# Designing a nanobody against a YbaB/EbfC family protein

This site on a YbaB/EbfC DNA-binding family protein from Micromonosporaceae mixes acidic, basic and aliphatic side chains across helices, a short loop and a strand. The chemical problem is to cover such a surface while compensating every polar group that gives up its water.

Target sequence: MAERARRIREAVTVASAELTSEDHAVTVVVGPGGAVRDLQFTSRAARYTGAELGALVVRTIREATGLLQRDLAETLAEITGRRDAAPFAPLPTPAQLRAELDRDAGTPR

Starting nanobody: QVQLQESGGGLVQAGGSLRLSCTASGRISSNYVMGWFRQAPGKDREFVAAIRWGGGRTDNAGSVKGRFTISRDNAKNTVYLQMNSLKPEDTAVYYCAALRGSLTSSDLAYLYWGQGTQVTVSS

Structure prediction before any mutation:
């Protein structure tokens, strides 16, 4: 029972997504809530104006965050036994993640 | 959904080598981590090695560093554990595991598990 809560916490702890833009100019690593953990550029980034590069970075972050949301939602569904939960459901809010943890913690033994 | 199947376990003399394989069902995206854990009778499950599918970064437990090498074959959806200089202490059931996210030695983070393959190292 405490094991499921620990599995949820670990799943959130390791949750990340790494995405490289199609033109290979930008690679981002994001964590839960859209936290940007790393941002790397290649020499191909020099082909953009600052405004263009900024837009590319923002788009790449958004795409990486979407991937993370889908992966995390699927992982949480597996841990809680709700495999049929909509895999394209909206990003779990902090309240939703907390509710999952509270349900697990409230199922002792 | 990922299903994992280990193979390659067996009996080997101390100092010998063995290669374990783990084949995953379905397509493994670049965001997956695949790893090996082991468990000897009466002991806790122990991290051995892991590899990130995208980019191929690896991590090894200190107890096996220099003796075990994890690798992958993208075309076969397979991860390998090459075990050299085997010792009786390496005797255990070896499990393949997978998660989506960052490299970690914490078994609680791994979502998918194989059924295990026995490795026995005789002195």
């Amino acid at each position: 029972m405490a094991e499921r809560a620990r599995r949820i916490r670990e799943a959130v702890t390791v949750a990340s997504a790494e995405l490289t833009s199609e033109d290979h100019a930008v690679t981002v690593v994001v964590g839960p809530g859209g936290a940007v953990r790393d941002l790397q550029f290649t020499s191909r980034a020099a082909r953009y104006t600052g405004a263009e590069l900024g837009a590319l970075v923002v788009r790449t972050i958004r795409e990486a965050t979407g991937l993370l949301q889908r992966d995390l939602a699927e992982t949480l569904a597996e841990i809680t036994g709700r495999r049929d939960a909509a895999p394209f459901a909206p990003l779990p809010t902090p309240a939703q993640l907390r509710a999952e943890l509270d349900r697990d913690a409230g199922t002792p033994r | 959904q990922v299903q994992l199947q280990e193979s390659g376990g067996g009996l080997v003399q101390a100092g010998g080598s063995l290669r374990l394989s783990c084949t995953a069902s379905g397509r493994i995206s670049s965001n997956y981590v695949m790893g090996w854990f082991r468990q000897a009778p009466g002991k806790d499950r122990e991290f051995v090695a892991a590899i990130r599918w995208g980019g191929g970064r690896t991590d090894n437990a200190g107890s096996v560093k220099g003796r075990f090498t994890i690798s992958r074959d993208n075309a076969k959806n397979t991860v390998y554990l090459q075990m050299n200089s085997l010792k009786p202490e390496d005797t255990a059931v070896y499990y393949c595991a997978a998660l989506r996210g960052s490299l970690t030695s914490s078994d609680l983070a791994y979502l998918y598990w194989g059924q295990g393959t026995q490795v026995t190292v005789s002195s």

All structures and outcomes here are computed from predictions of the interface, not measured. Numbering runs sequentially along each chain rather than by an antibody scheme. Each round is compared with the reference, the best design so far, which is initially the starting nanobody.

Round 1. According to the prediction, Gly101Ala in CDR3 makes the binder far worse at holding the target. The glycine only grazes target Val14 and Ser16, and the alanine variant has no reliable pose. Perhaps there is no room for a methyl group, or the loop needs a backbone conformation that favors glycine.

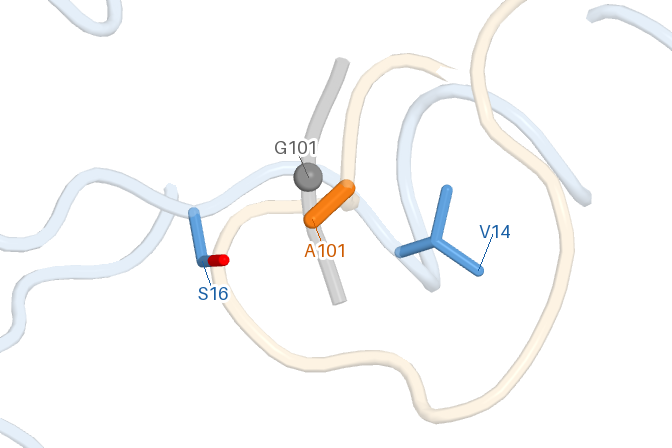
Gly101Ala laid onto the reference pose near target Val14 and Ser16, with the old residue gray, the new one orange and target residues blue. These views use one predicted model apiece and draw its polar contacts as dashes; some don't hold up in repeat predictions, and the text doesn't count them.

Round 2. The predicted change in binding for Asn31Leu in CDR1 is a decrease. The asparagine rests against target Ala17 and hydrogen-bonds to Asp71 and the Ser16 backbone. Leucine can make neither bond, which may be why the variant cannot be placed with confidence.

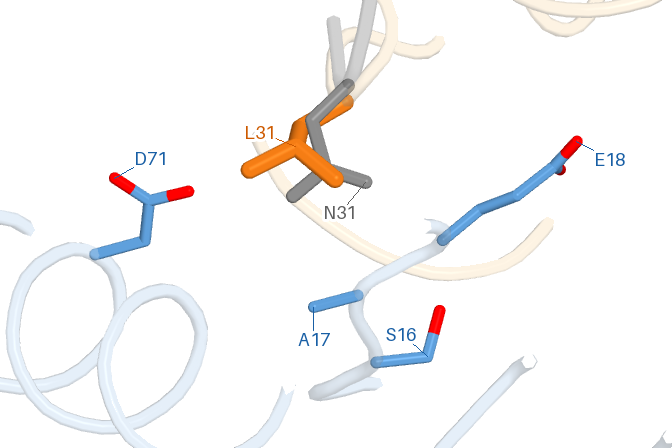
Asn31Leu beside target Ser16, Ala17, Glu18 and Asp71.

Round 3. The computed consequence of Ser102Glu with Leu111Phe, both in CDR3, is weakened binding. In the reference, Ser102 pairs backbone to backbone with target Val14 and hydrogen-bonds to Ser16, while Leu111 lies against target Thr75 and Glu78. The new pose is uncertain, and this round alone cannot assign blame to either mutation.

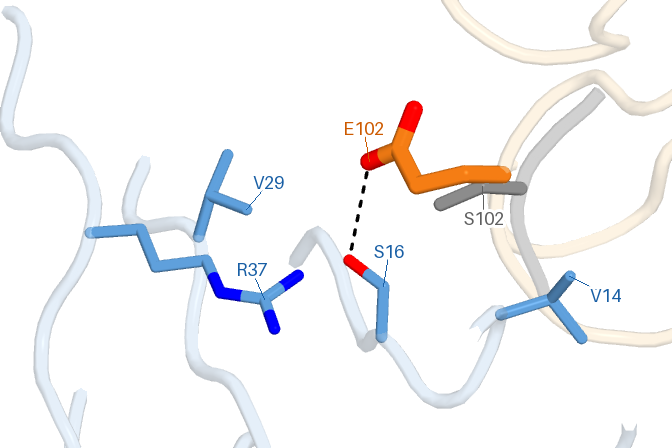
Ser102Glu with target Val14, Ser16, Val29 and Arg37.

Round 4. Asn31Tyr in CDR1 with Leu108Asp in CDR3 is predicted to leave the binder far worse at holding the target. No dependable pose emerges. The first mutation removes the hydrogen-bonding amide, and the second puts a carboxylate where leucine meets target Arg6 and Glu10. Repulsion from Glu10 is plausible, but the two effects are not separated.

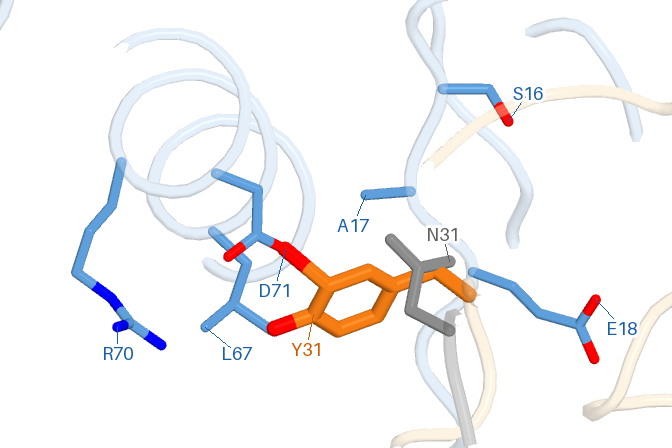
Asn31Tyr among target Ser16, Ala17, Glu18, Leu67, Arg70 and Asp71.

Round 5. For Leu111Gln, modelled binding decreases. Leucine covers target Thr75 and Glu78 on a helix, whereas the glutamine variant has no well-defined placement. This suggests that the patch prefers a nonpolar partner for the threonine methyl and the glutamate methylenes.

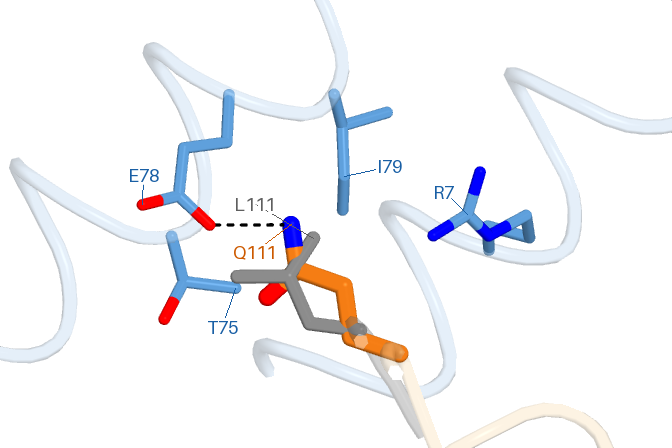
Leu111Gln near target Arg7, Thr75, Glu78 and Ile79.

Round 6. The expected consequence of Ser102Glu with Leu111Ile is strengthened binding, and both enter the reference. Glu102 keeps the backbone bond to target Val14 but loses the bonds to Ser16. Ile111 retains target Thr75 and Glu78 and also reaches Ile79. Round 3 differs only at position 111, so isoleucine outperforms phenylalanine there, perhaps because its branched shape fits the helix better. The gain over the start still belongs to the pair.

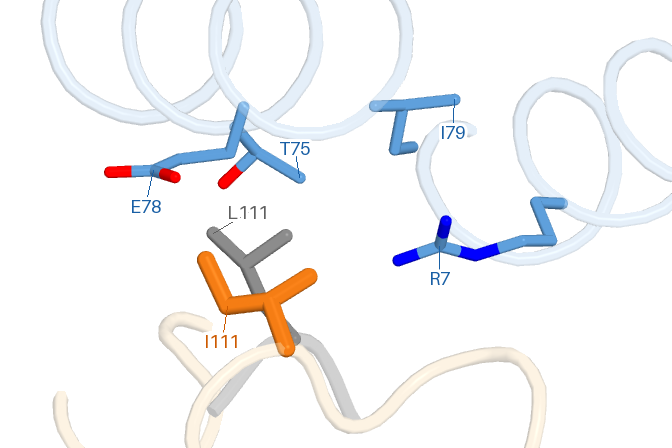
Leu111Ile near target Arg7, Thr75, Glu78 and Ile79.

Round 7. In the prediction, Ser106Asp in CDR3 gives the binder a far poorer hold on the target. Serine hydrogen-bonds to target Glu10. The variant's pose is unresolved, but replacing a donor with a negative charge beside that carboxylate probably turns attraction into repulsion.

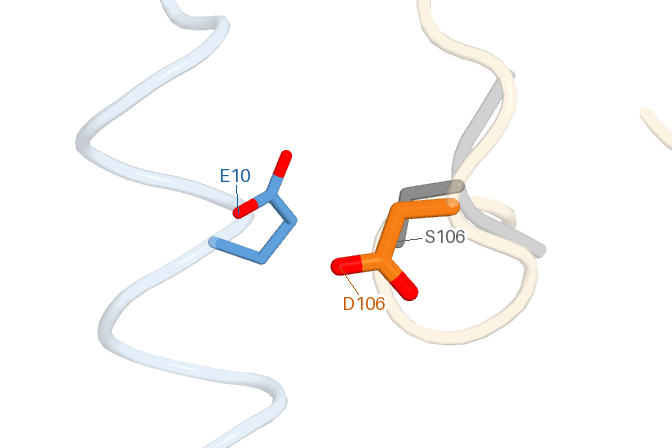
Ser106Asp beside target Glu10.

Round 8. The computed change in binding for Glu102Tyr is a decrease. Glutamate holds target Val14 through its backbone, which tyrosine could in principle also do, yet no convincing pose results. The ring may be hard to accommodate, though the contacts do not establish this.

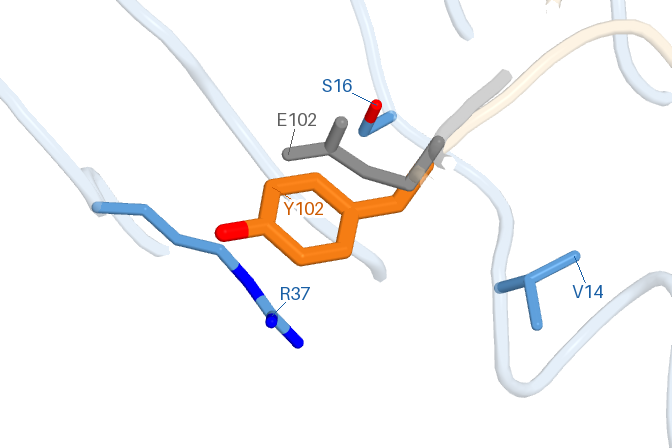
Glu102Tyr with target Val14, Ser16 and Arg37.

Round 9. Arg52Gly in CDR2 together with Glu102Arg weakens predicted binding. Glycine gives up a salt bridge to target Glu18. Arg102 keeps the backbone bond to target Val14, adds a bond to the Thr13 backbone and lies against Val14 and Ser16, but it brings positive charge close to target Arg37. The lost bridge, the repulsion or both could outweigh the added contacts.

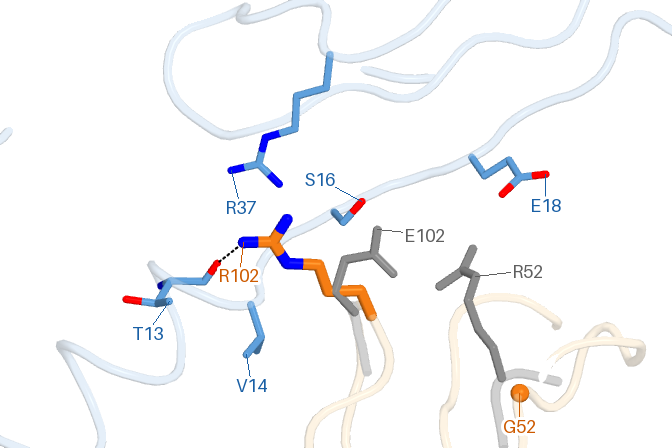
Glu102Arg and Arg52Gly with target Thr13, Val14, Ser16, Glu18 and Arg37.

Round 10. According to the prediction, Arg100Phe in CDR3 makes the binder far better at holding the target, and it joins the reference. Arginine forms salt bridges with target Asp71 and Glu74. The ring instead settles among Ala15, Ser16, Leu68, Asp71 and Leu72, probably burying nonpolar surface between the target's loop and helix. Meanwhile binder Arg27 takes over the bridges to Asp71 and Glu74, and Glu102 gains a hydrogen bond to target Ser16. Binder Arg52 loses its bridge to Glu18, and Ser106 its bond to Glu10.

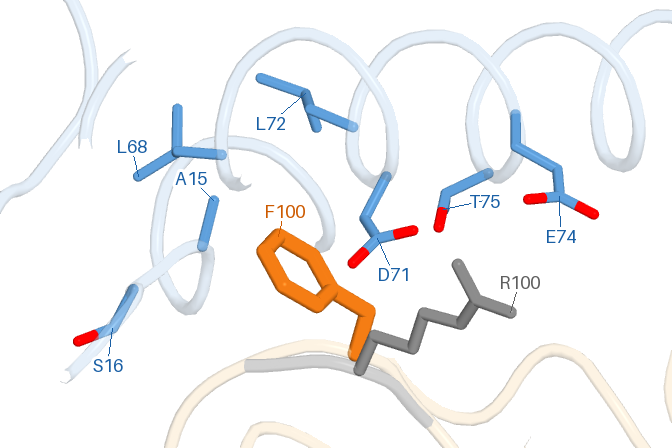
Arg100Phe among target Ala15, Ser16, Leu68, Asp71, Leu72, Glu74 and Thr75.

Round 11. For Ser29Trp in CDR1 with Leu99Trp in CDR3, the modelled change in binding is a large decrease. Ser29 just brushes target Asp71, as Leu99 does Val14, and the double mutant finds no trustworthy pose. Light contact need not mean spare room, and either indole could crowd the interface or distort a loop.

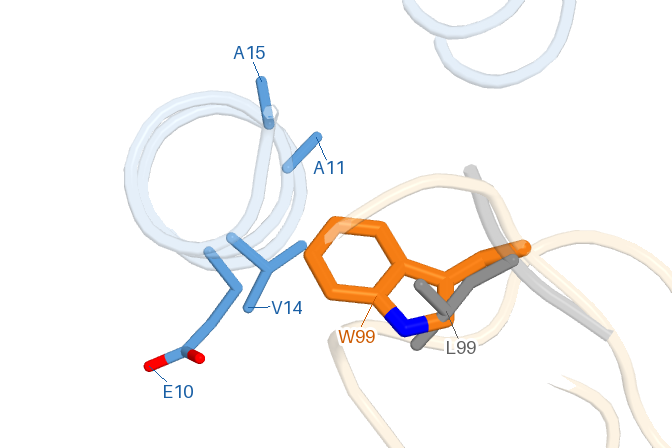
Leu99Trp laid onto the reference pose near target Glu10, Ala11, Val14 and Ala15.

Round 12. The predicted consequence of Arg27Lys in CDR1 is weakened binding. Arginine bridges target Asp71 and Glu74 despite the nearby positive charge of target Arg70, while lysine keeps only Asp71. Since the charge is unchanged, the broad guanidinium group seems to be what spans the acids.

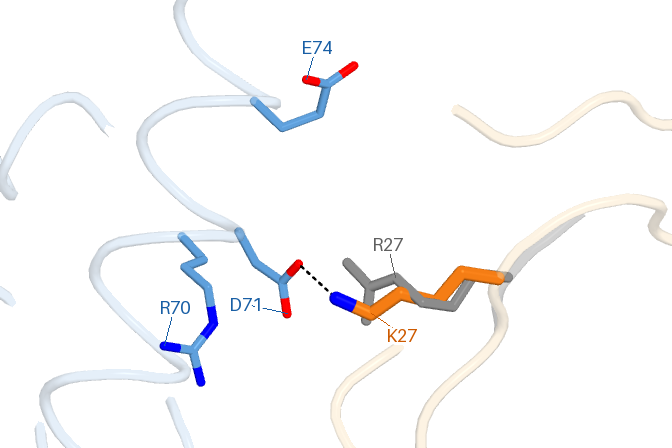
Arg27Lys with target Arg70, Asp71 and Glu74.

Round 13. Asn31Leu, now on the current reference, is predicted to make the binder far worse at holding the target. Here asparagine touches target Ala17 and hydrogen-bonds to the Glu18 backbone. Leucine contacts Ala17, Glu18 and Leu67, but that packing apparently cannot pay for leaving a backbone group of the strand without its partner.

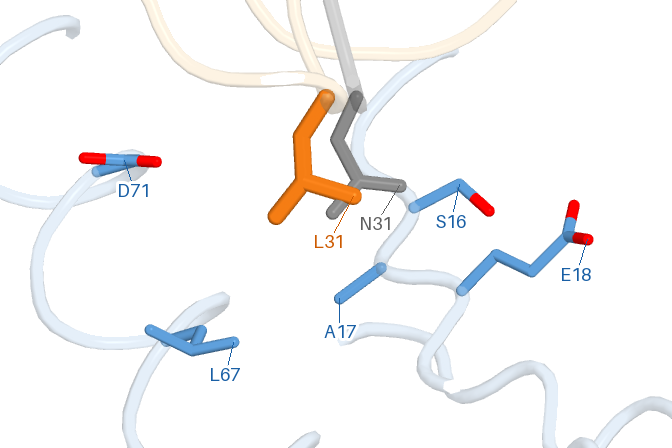
Asn31Leu among target Ser16, Ala17, Glu18, Leu67 and Asp71.

Round 14. The computed change in binding for Trp53Leu in CDR2 is an increase, and the mutation is carried forward. Neither residue makes lasting contact with the target, although binder Tyr32 gains a hydrogen bond to target Asp71. The effect is presumably indirect, and the contacts do not show how it arises.

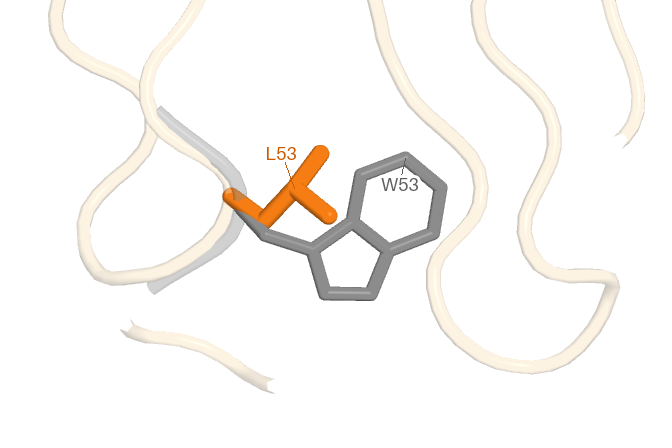
Trp53Leu, with no target residue close enough to be drawn.

Round 15. The expected consequence of Ala109Gln in CDR3 is weakened binding. Glutamine keeps alanine's contact with target Val14 and adds packing and a hydrogen bond with Glu10, while binder Leu99 also comes against Val14. However, binder Leu108 loses its contacts with target Arg7 and Glu10, so the longer side chain may displace a more useful neighbor.

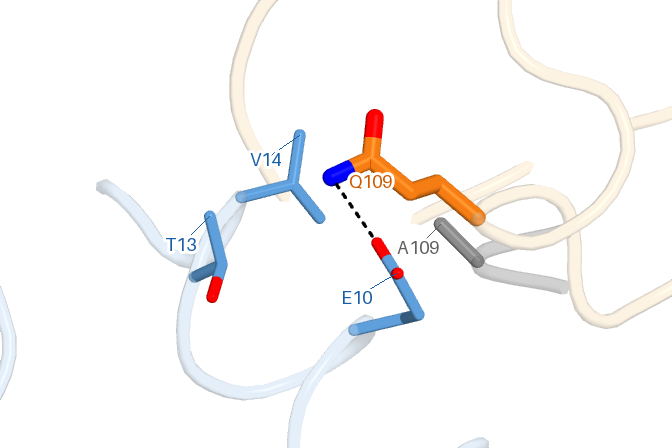
Ala109Gln with target Glu10, Thr13 and Val14.

Round 16. According to the prediction, Arg52Met leaves the binder about as good at holding the target, and the reference stands. By now arginine only skims target Glu18, so there is probably little to lose. Methionine makes no persistent contact, and binder Glu102 loses its bond to target Ser16 without evident cost.

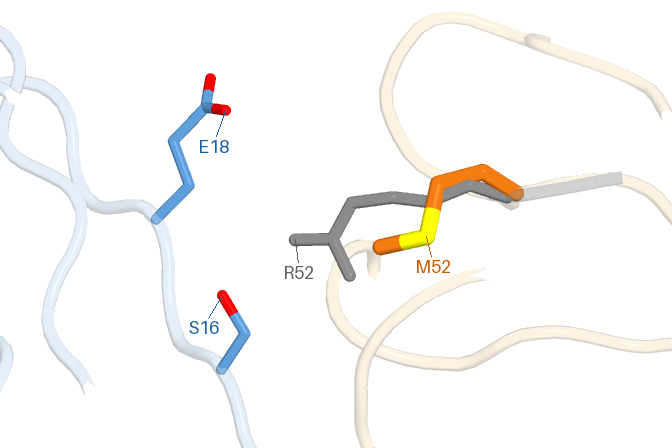
Arg52Met near target Ser16 and Glu18.

The best design is that of round 14. It carries Trp53Leu, Arg100Phe, Ser102Glu and Leu111Ile, has a confidently modelled interface, and is predicted to bind far better than the start.

Final sequence: QVQLQESGGGLVQAGGSLRLSCTASGRISSNYVMGWFRQAPGKDREFVAAIRLGGGRTDNAGSVKGRFTISRDNAKNTVYLQMNSLKPEDTAVYYCAALFGELTSSDLAYIYWGQGTQVTVSS

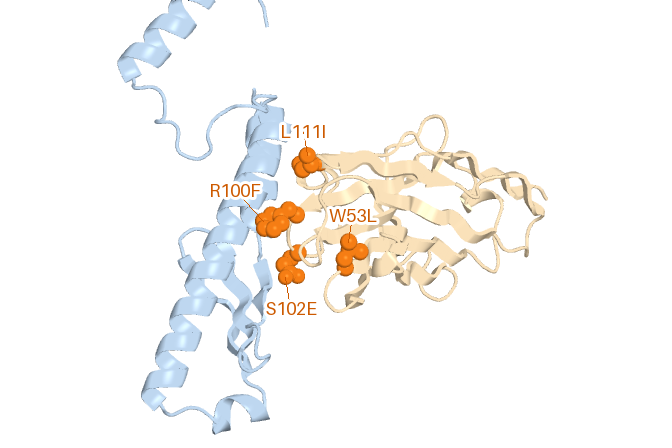
The whole final complex, with the target pale blue, the binder pale orange and side chains that differ from the start as orange spheres.

The predictions favor a binder whose CDR3 supplies nonpolar packing: phenylalanine at 100 against target Ala15, Leu68 and Leu72, isoleucine at 111 reaching Ile79, and leucine at 108 along Arg7 and Glu10. Binder Thr104 and a small Ala109 cover target Val14, Glu102 pairs with that residue's backbone, and Tyr112 rests on target Glu78. CDR1 supplies the polar complement, with arginine at 27 spanning target Asp71 and Glu74, asparagine at 31 bonding to the strand backbone, and Tyr32 bonding to Asp71. In CDR2, leucine is preferred to tryptophan at 53, and the final design tolerates methionine at 52.

The same predictions argue against replacing Gly101 even with alanine, and against leucine at 31, lysine at 27, tyrosine at 102, glutamine at 109, and glutamine or phenylalanine at 111. They also disfavor an acid beside target Glu10 and the pair of tryptophans at binder positions 29 and 99.